The target is the DUF1311 domain-containing protein from Pontixanthobacter luteolus.

Target sequence: MLISSILLSLSTPEHPDTLNCAEIVDDDLATMCARDRLTESSAALKSEYVKMLELMNRIDEDGQPVGFVSDITATEEFGRAHGNWLNYRDFHCYFEGRLSKGALRIPSTILLCRARMNWEKTDQFRDYQIMARDHK

Starting minibinder sequence: NLVEDIIEEVRAENPGADLSELEDKALDKLKDIAKEEGMSEKAYEAAKVKLQVIFIDLKERKFFKN

Structure prediction before any mutation:
């Protein structure tokens, strides 16, 4: 175990994206770090969003009864919900960015806020997918 | 106004450039204008932040629409 940990540490170089971006003093470097965090989280979110669409399509194909809005599908319900959430995330993170310790810190704060929210939503999507499998 | 003019000019000058290239060029142009016009540090910082946030949004809209 200790030998394995040492070998992994020696064989994998540390990247700036493994740092806590909020602790970086240089504002431009913090922004570059935060861009990587957002990129990683957005890729994960998009991957899970696609899986959620596939799940919703399967529900629609099964002909499940609907009583909420008769002219839209579960896929459309989910797509609209996700679109509204993205808009909420955007404006929430604008507001959070305004609380930065200086104007040049605002961009990294927005990016990190969006990355955090993306991971939370990604985990929520993964939980839904587990729940759907367990109901078989 | 200034930030919008810079972005429009950079976009026109670089057809086909991706958003990261456009952002870099817009930031460079802002830096040049700030030096030439003698912008205060506070005014330059405000313009820079506005530019950076605009490009954050542009890049994200493109990513999620595709």
């Amino acid at each position: 175990m200790l030998i394995s940990s040492i070998l992994l540490s020696l064989s994998t170089p540390e990247h700036p994206d493994t740092l806590n971006c909020a602790e970086i003093v240089d504002d431009d470097l913090a922004t570059m770090c935060a861009r990587d965090r957002l990129t990683e989280s957005s890729a994960a979110l998009k991957s899970e969003y696609v899986k959620m669409l596939e799940l919703m399509n399967r529900i629609d194909e099964d002909g499940q009864p609907v009583g909420f809005v008769s002219d839209i599908t579960a896929t459309e319900e989910f797509g609209r919900a996700h679109g509204n959430w993205l808009n909420y995330r955007d404006f929430h993170c604008y507001f959070e960015g305004r609380l930065s310790k200086g104007a040049l810190r605002i961009p990294s704060t927005i990016l990190l806020c969006r990355a955090r929210m993306n991971w939370e939503k990604t985990d929520q999507f993964r939980d839904y997918q587990i729940m759907a499998r367990d109901h078989k | 106004n200034l930030v919008e003019d810079i972005i429009e000019e950079v976009r026109a000058e670089n057809p086909g450039a991706d958003l990261s290239e456009l952002e870099d060029k817009a930031l460079d142009k802002l830096k040049d204008i700030a030096k030439e016009e003698g912008m205060s540090e506070k005014a330059y910082e405000a313009a820079k932040v506005k530019l950076q946030v605009i490009f954050i949004d542009l890049k994200e809209r493109k990513f999620f629409k595709n």

All structures and changes in binding described here are computed predictions, and none has been checked by experiment.

The first mutant is I56→V + E60→D. Binder I56 rests against target P107 and L111, while binder E60 touches target L38 and forms salt bridges with R89 and R114. The mutant ranks far worse, so the starting design remains the parent. No reliable complex emerges. Both side chains lose a carbon, which may leave them short of their partners.

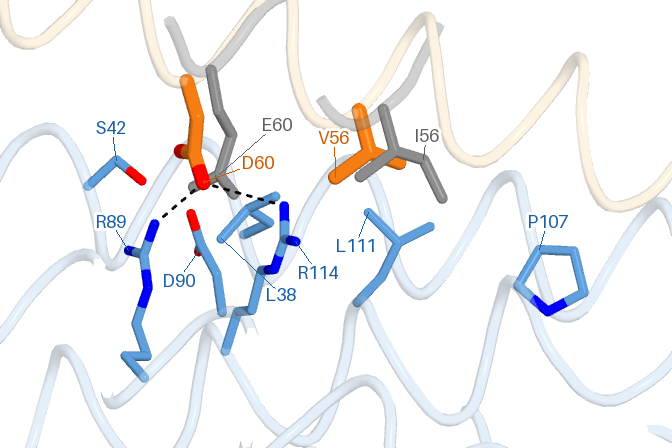
I56→V + E60→D near target L38, R89, P107, L111 and R114, with old side chains gray, new ones orange and target residues blue. Throughout, dashed lines are the polar contacts of just the one model drawn; only those that persist from model to model count as bonds in the text.

E21→K reverses a charge in the binder's second helix, at a position with no lasting target contact. Predicted affinity is essentially unchanged, and the parent stays. Lysine finds no partner either, which probably explains the indifference.

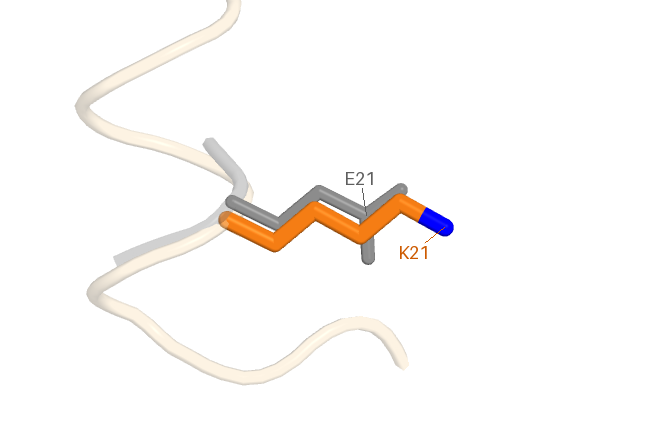
E21→K, with no target residue near enough to draw.

D57→P + F64→W alters the third helix. Binder D57 hydrogen-bonds to target Y94 and pairs with R114, and binder F64 lies against target L45 and L86. The pair is expected to hurt and is dropped. The binding mode becomes uncertain. Proline could distort the helix and cannot replace the carboxylate, but this mutant cannot separate the two replacements.

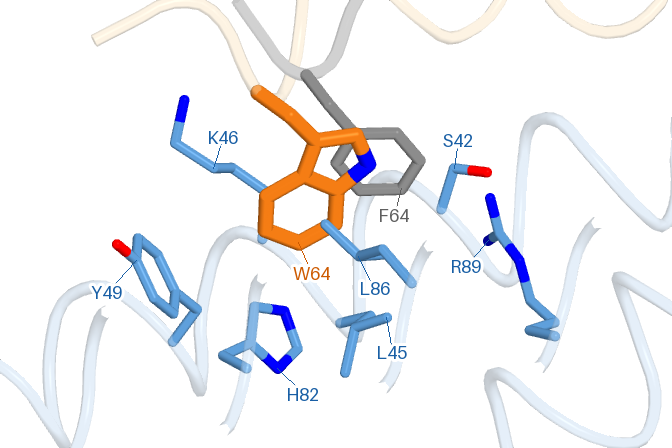
F64→W among target L45, K46, Y49, H82 and L86.

E45→D shortens a third-helix residue that leans on target L104. It ranks level with the parent and is not adopted. Aspartate still reaches L104, so the extra length seems unnecessary.

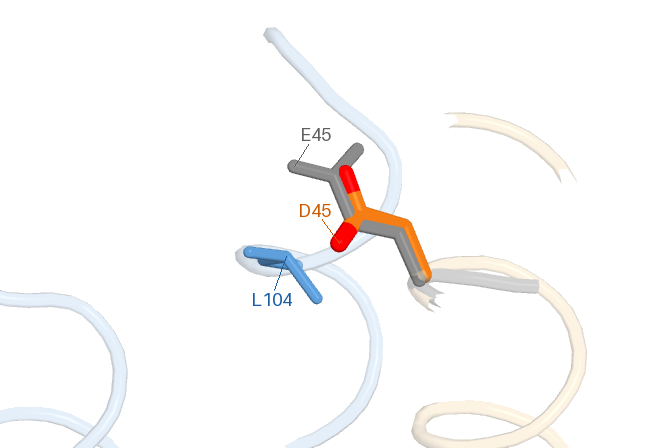
E45→D beside target L104.

In V53→L + F63→W + N66→D, binder V53 starts against target I110. Binder F63 touches target S42 and K46, with a backbone hydrogen bond to the latter, and the binder's loop residue N66 only grazes K46. This mutant is expected to be a weaker binder and is set aside. Its placement is unreliable, though the larger side chains may crowd an already snug fit.

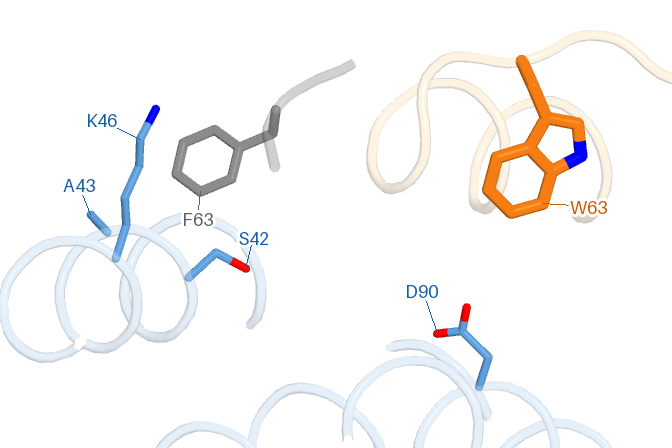
F63→W overlaid on the parent's pose, near target S42, A43, K46 and D90.

D32→S + L51→I + K62→E changes positions in the second and third helices that make no persistent contact with the target. The combination is predicted to improve binding and becomes the parent. The new residues also stay off the target, so contacts do not explain the gain, and no single replacement can be credited.

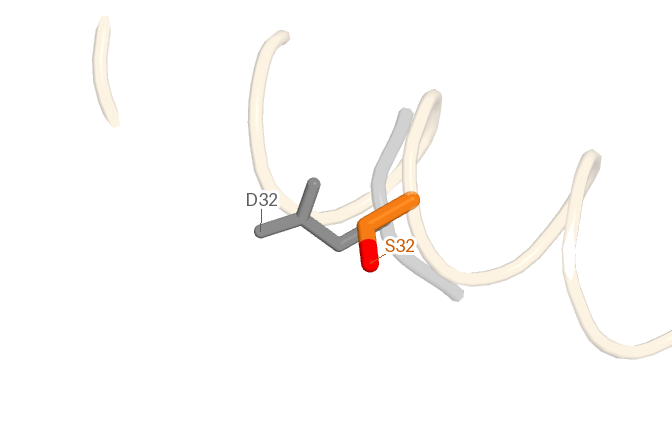
D32→S, with no target residue within drawing range.

Next is E23→R + F63→W. Binder E23, on the second helix, forms a salt bridge with target R35, and binder F63 lies against target S42, A43 and K46. The replacements are expected to reduce affinity sharply, and neither is kept. There is no dependable structure to inspect. Arginine would plausibly repel R35, and tryptophan may again be too bulky at position 63.

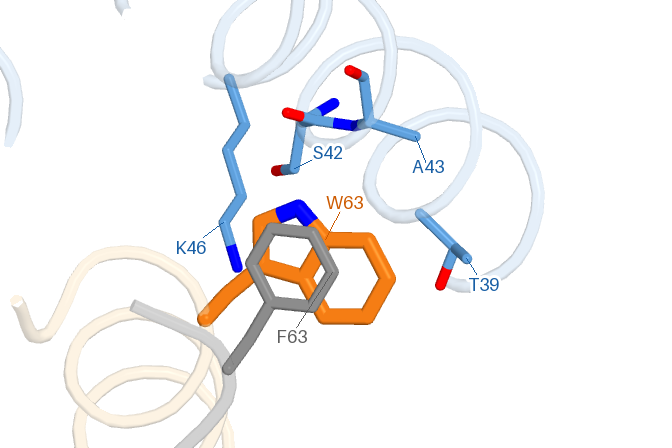
F63→W near target T39, S42, A43 and K46.

E45→D is now tried on the new parent, where the glutamate still meets target L104. Predicted binding again holds steady, and the parent is retained. Aspartate preserves that contact, so either acid appears to fit.

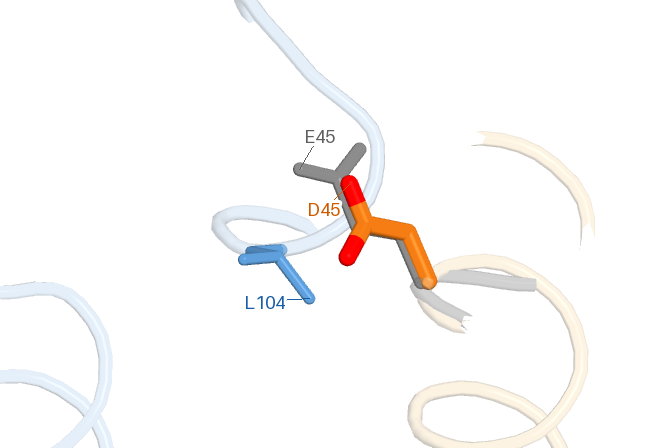
E45→D next to target L104.

D28→E + E45→D combines that replacement beside target L104 with one at binder D28, a second-helix residue lacking a stable target contact. The ranking hardly moves, and neither is carried forward. Binder E28 gains no partner and D45 keeps its contact, consistent with two conservative changes.

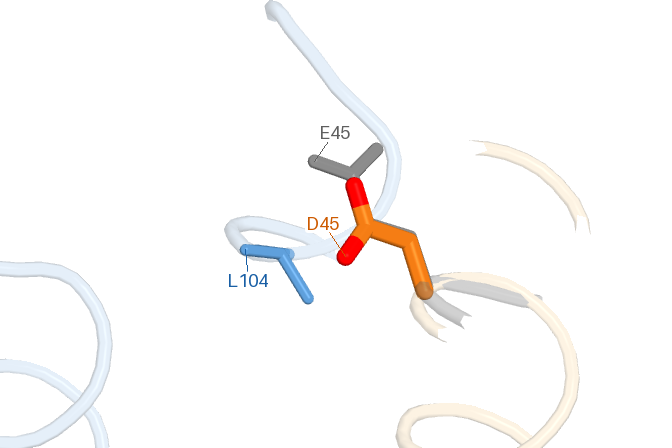
E45→D and the neighbouring target L104.

E23→L + V49→T + Q52→G involves the binder's salt bridge to target R35 and a hydrophobic patch. Binder V49 nestles among target A103, L104, I106 and P107, and binder Q52 also touches P107. The mutant ranks far worse and is discarded. It cannot be placed reliably. A lost charge pair, a hydroxyl in a nonpolar site and a helix-loosening glycine could each contribute.

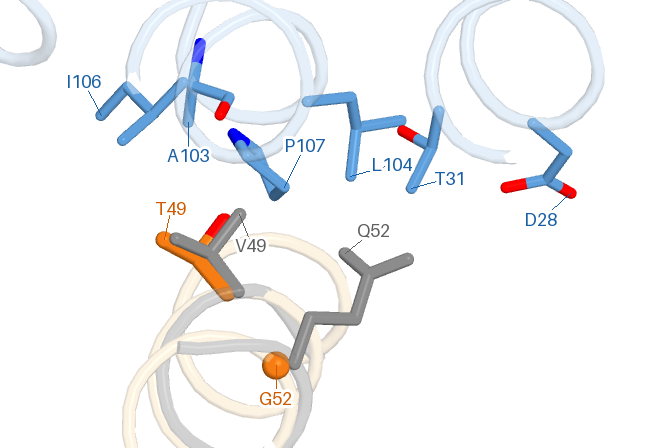
V49→T + Q52→G overlaid on the parent's pose, near target A103, L104, I106 and P107.

E45→D + F64→W starts from a parent in which binder E45 touches target L104 and binder F64 only brushes target S42. It is expected to enhance affinity greatly, and both replacements enter the parent. D45 keeps its contact, while W64 spreads across target L45, K46, Y49, H82 and L86. Since E45→D alone is neutral on the same background, tryptophan is the likely cause. Its broad indole ring seems to fill a largely hydrophobic and aromatic site that phenylalanine covers incompletely.

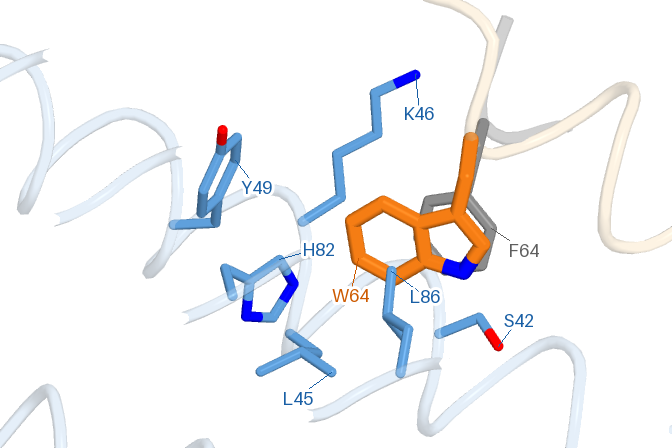
F64→W surrounded by target S42, L45, K46, Y49, H82 and L86.

V49→I adds a carbon to the valine seated among target A103, L104, I106 and P107. This is predicted to impair binding, so valine stays. Isoleucine loses target I106 while retaining the other contacts, suggesting that shape matters here as well as hydrophobicity.

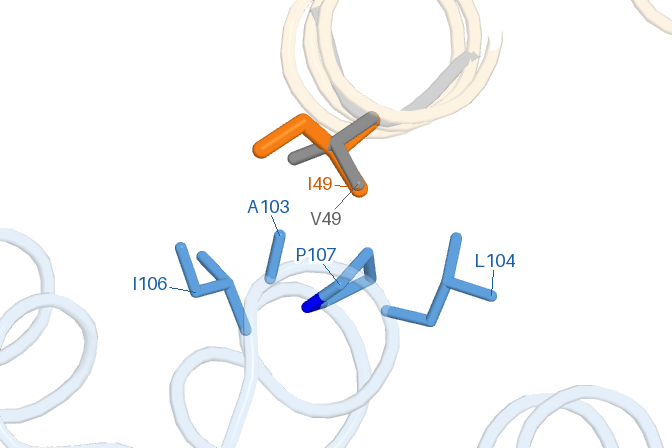
V49→I against target A103, L104, I106 and P107.

V49→T + Q52→N + F63→D changes the valine and glutamine on the patch around target P107, along with the ring lying on target S42 and K46. The mutant ranks worse and is not kept. Binder T49 hydrogen-bonds to the backbone of target A103 but loses L104, and binder N52 still touches P107. Binder D63 retains the backbone hydrogen bond to K46 without the ring's packing. The added polar bond apparently does not repay the lost nonpolar contact.

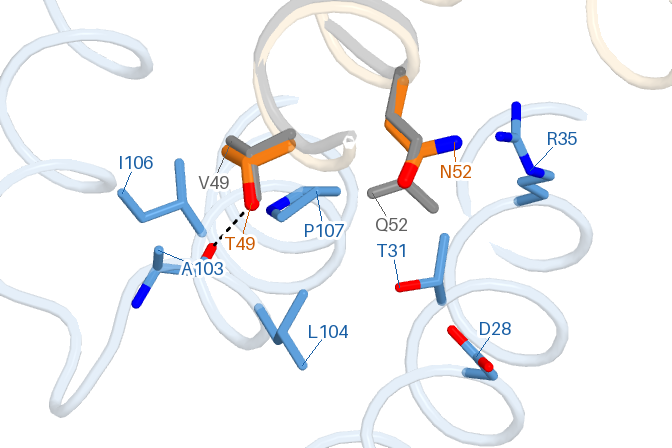
V49→T + Q52→N near target A103, L104, I106 and P107.

In E23→N + Q52→R + E60→K, the original binder residues meet target R35, P107 and the R89 and R114 pair, respectively. A much weaker binder is expected, and the parent stands. No trustworthy pose results. Removing acids and adding positive charges opposite an arginine-rich surface probably turns attraction into repulsion.

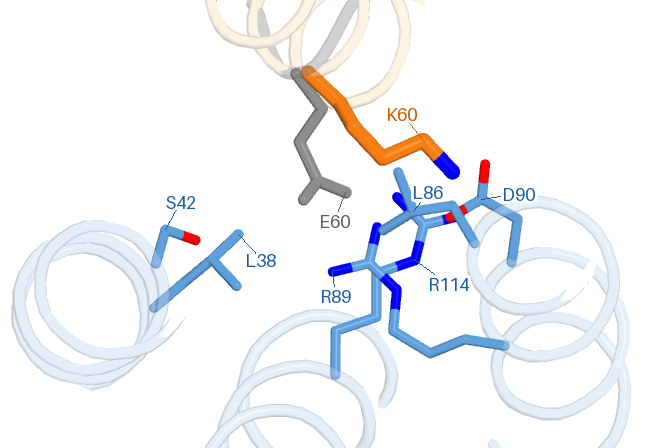
E60→K overlaid on the parent's pose, near target L38, R89, D90 and R114.

D57→I replaces the aspartate that hydrogen-bonds to target Y94 and forms a salt bridge with R114. It is expected to hurt badly and is rejected. Isoleucine still lies against Y94 but makes neither polar interaction. Nearby, binder I56 gains target I110, and binder E60 shifts its packing from target L38 to R114. These adjustments seem unable to compensate for the missing carboxylate.

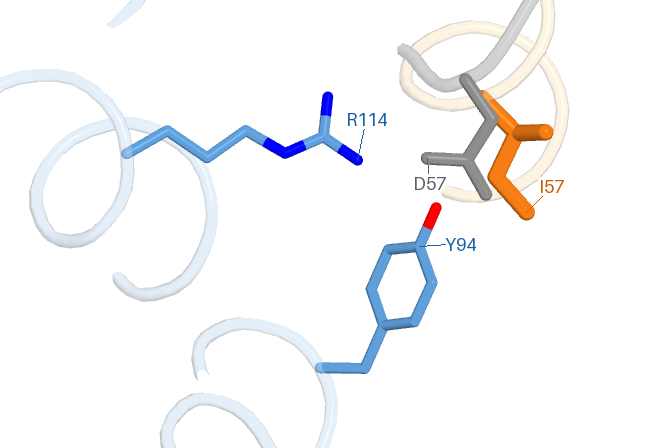
D57→I beside target Y94 and R114.

K48→R + E60→D + W64→F alters the lysine paired with target D28, the glutamate bridging target R89 and R114, and the tryptophan by target H82. The mutant ranks far worse, leaving the parent in place. Binder R48 keeps its salt bridge. Binder D60 holds target R89 but loses R114 and L38, while binder F64 touches target S42, L45 and L86 but gives up K46, Y49 and H82. Reduced reach at positions 60 and 64 is the likely cost, in unknown shares.

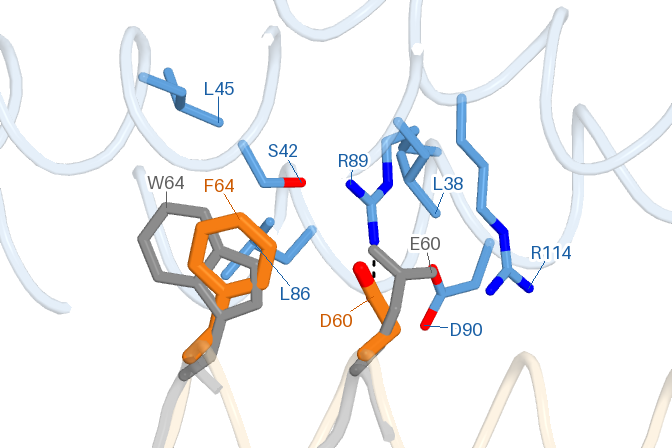
E60→D + W64→F near target L38, S42, L45, L86, R89 and R114.

D57→K reverses the charge of the binder residue engaging target Y94 and R114. It is predicted to impair binding severely, and aspartate is retained. Lysine touches Y94 without the hydrogen bond or the salt bridge. Binder V53 also loses target I110, and binder E60 again trades packing on L38 for R114. Because isoleucine fares poorly too, the lost carboxylate is the simplest shared explanation, with repulsion a possible addition.

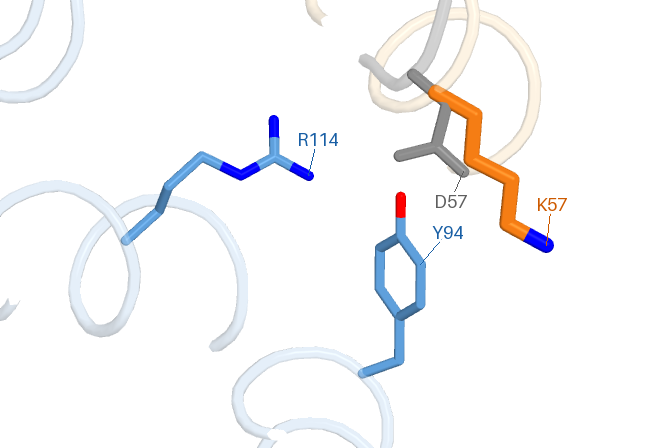
D57→K beside target Y94 and R114.

K59→T replaces a third-helix lysine that sits close to the likewise positive target R35. The replacement is expected to enhance affinity and is carried forward. Threonine makes no lasting target contact, so the benefit probably comes from relieving repulsion.

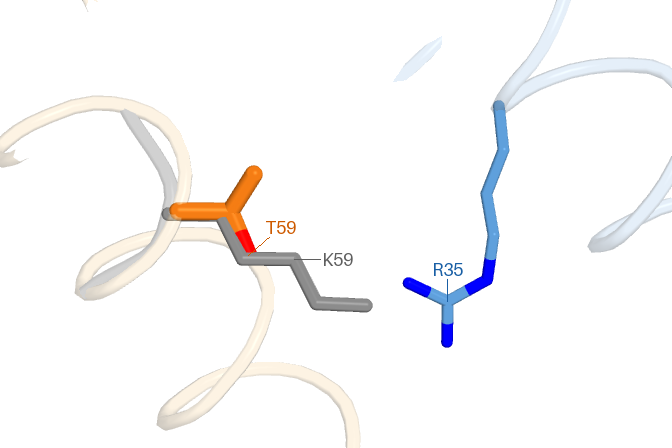
K59→T near target R35.

The best design overall carries D32→S + E45→D + L51→I + K59→T + K62→E + F64→W. It ranks far better than the start, and its interface is predicted with confidence.

Final sequence: NLVEDIIEEVRAENPGADLSELEDKALDKLKSIAKEEGMSEKAYDAAKVKIQVIFIDLTEREFWKN

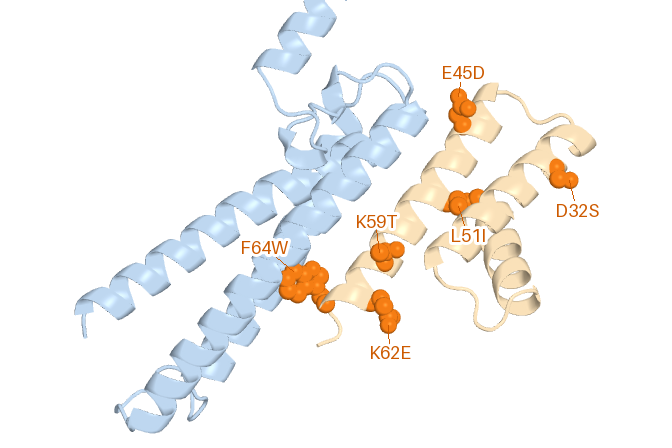
The whole final complex, with the target pale blue, the binder pale orange and side chains that differ from the start as orange spheres.

Against this target, the predictions favor a binder whose third helix combines acids with closely fitted nonpolar side chains. Aspartate at binder position 57 serves target Y94 and R114, and glutamate at 60 has the length to reach both R89 and R114. Binder E23 and K48 add salt bridges to target R35 and D28, though neither is tested alone. Valine suits position 49, with binder Q52, V53 and I56 continuing the packing over target P107, I110 and L111. At the helix's end, the favored rings are tryptophan at 64 and, judging only from combined replacements, phenylalanine at 63. Position 45 accepts either acid, and neutral threonine is preferred to lysine at 59. The predictions argue against positive charge facing the target's arginines, removing or shortening the central acids, and extra bulk at 49.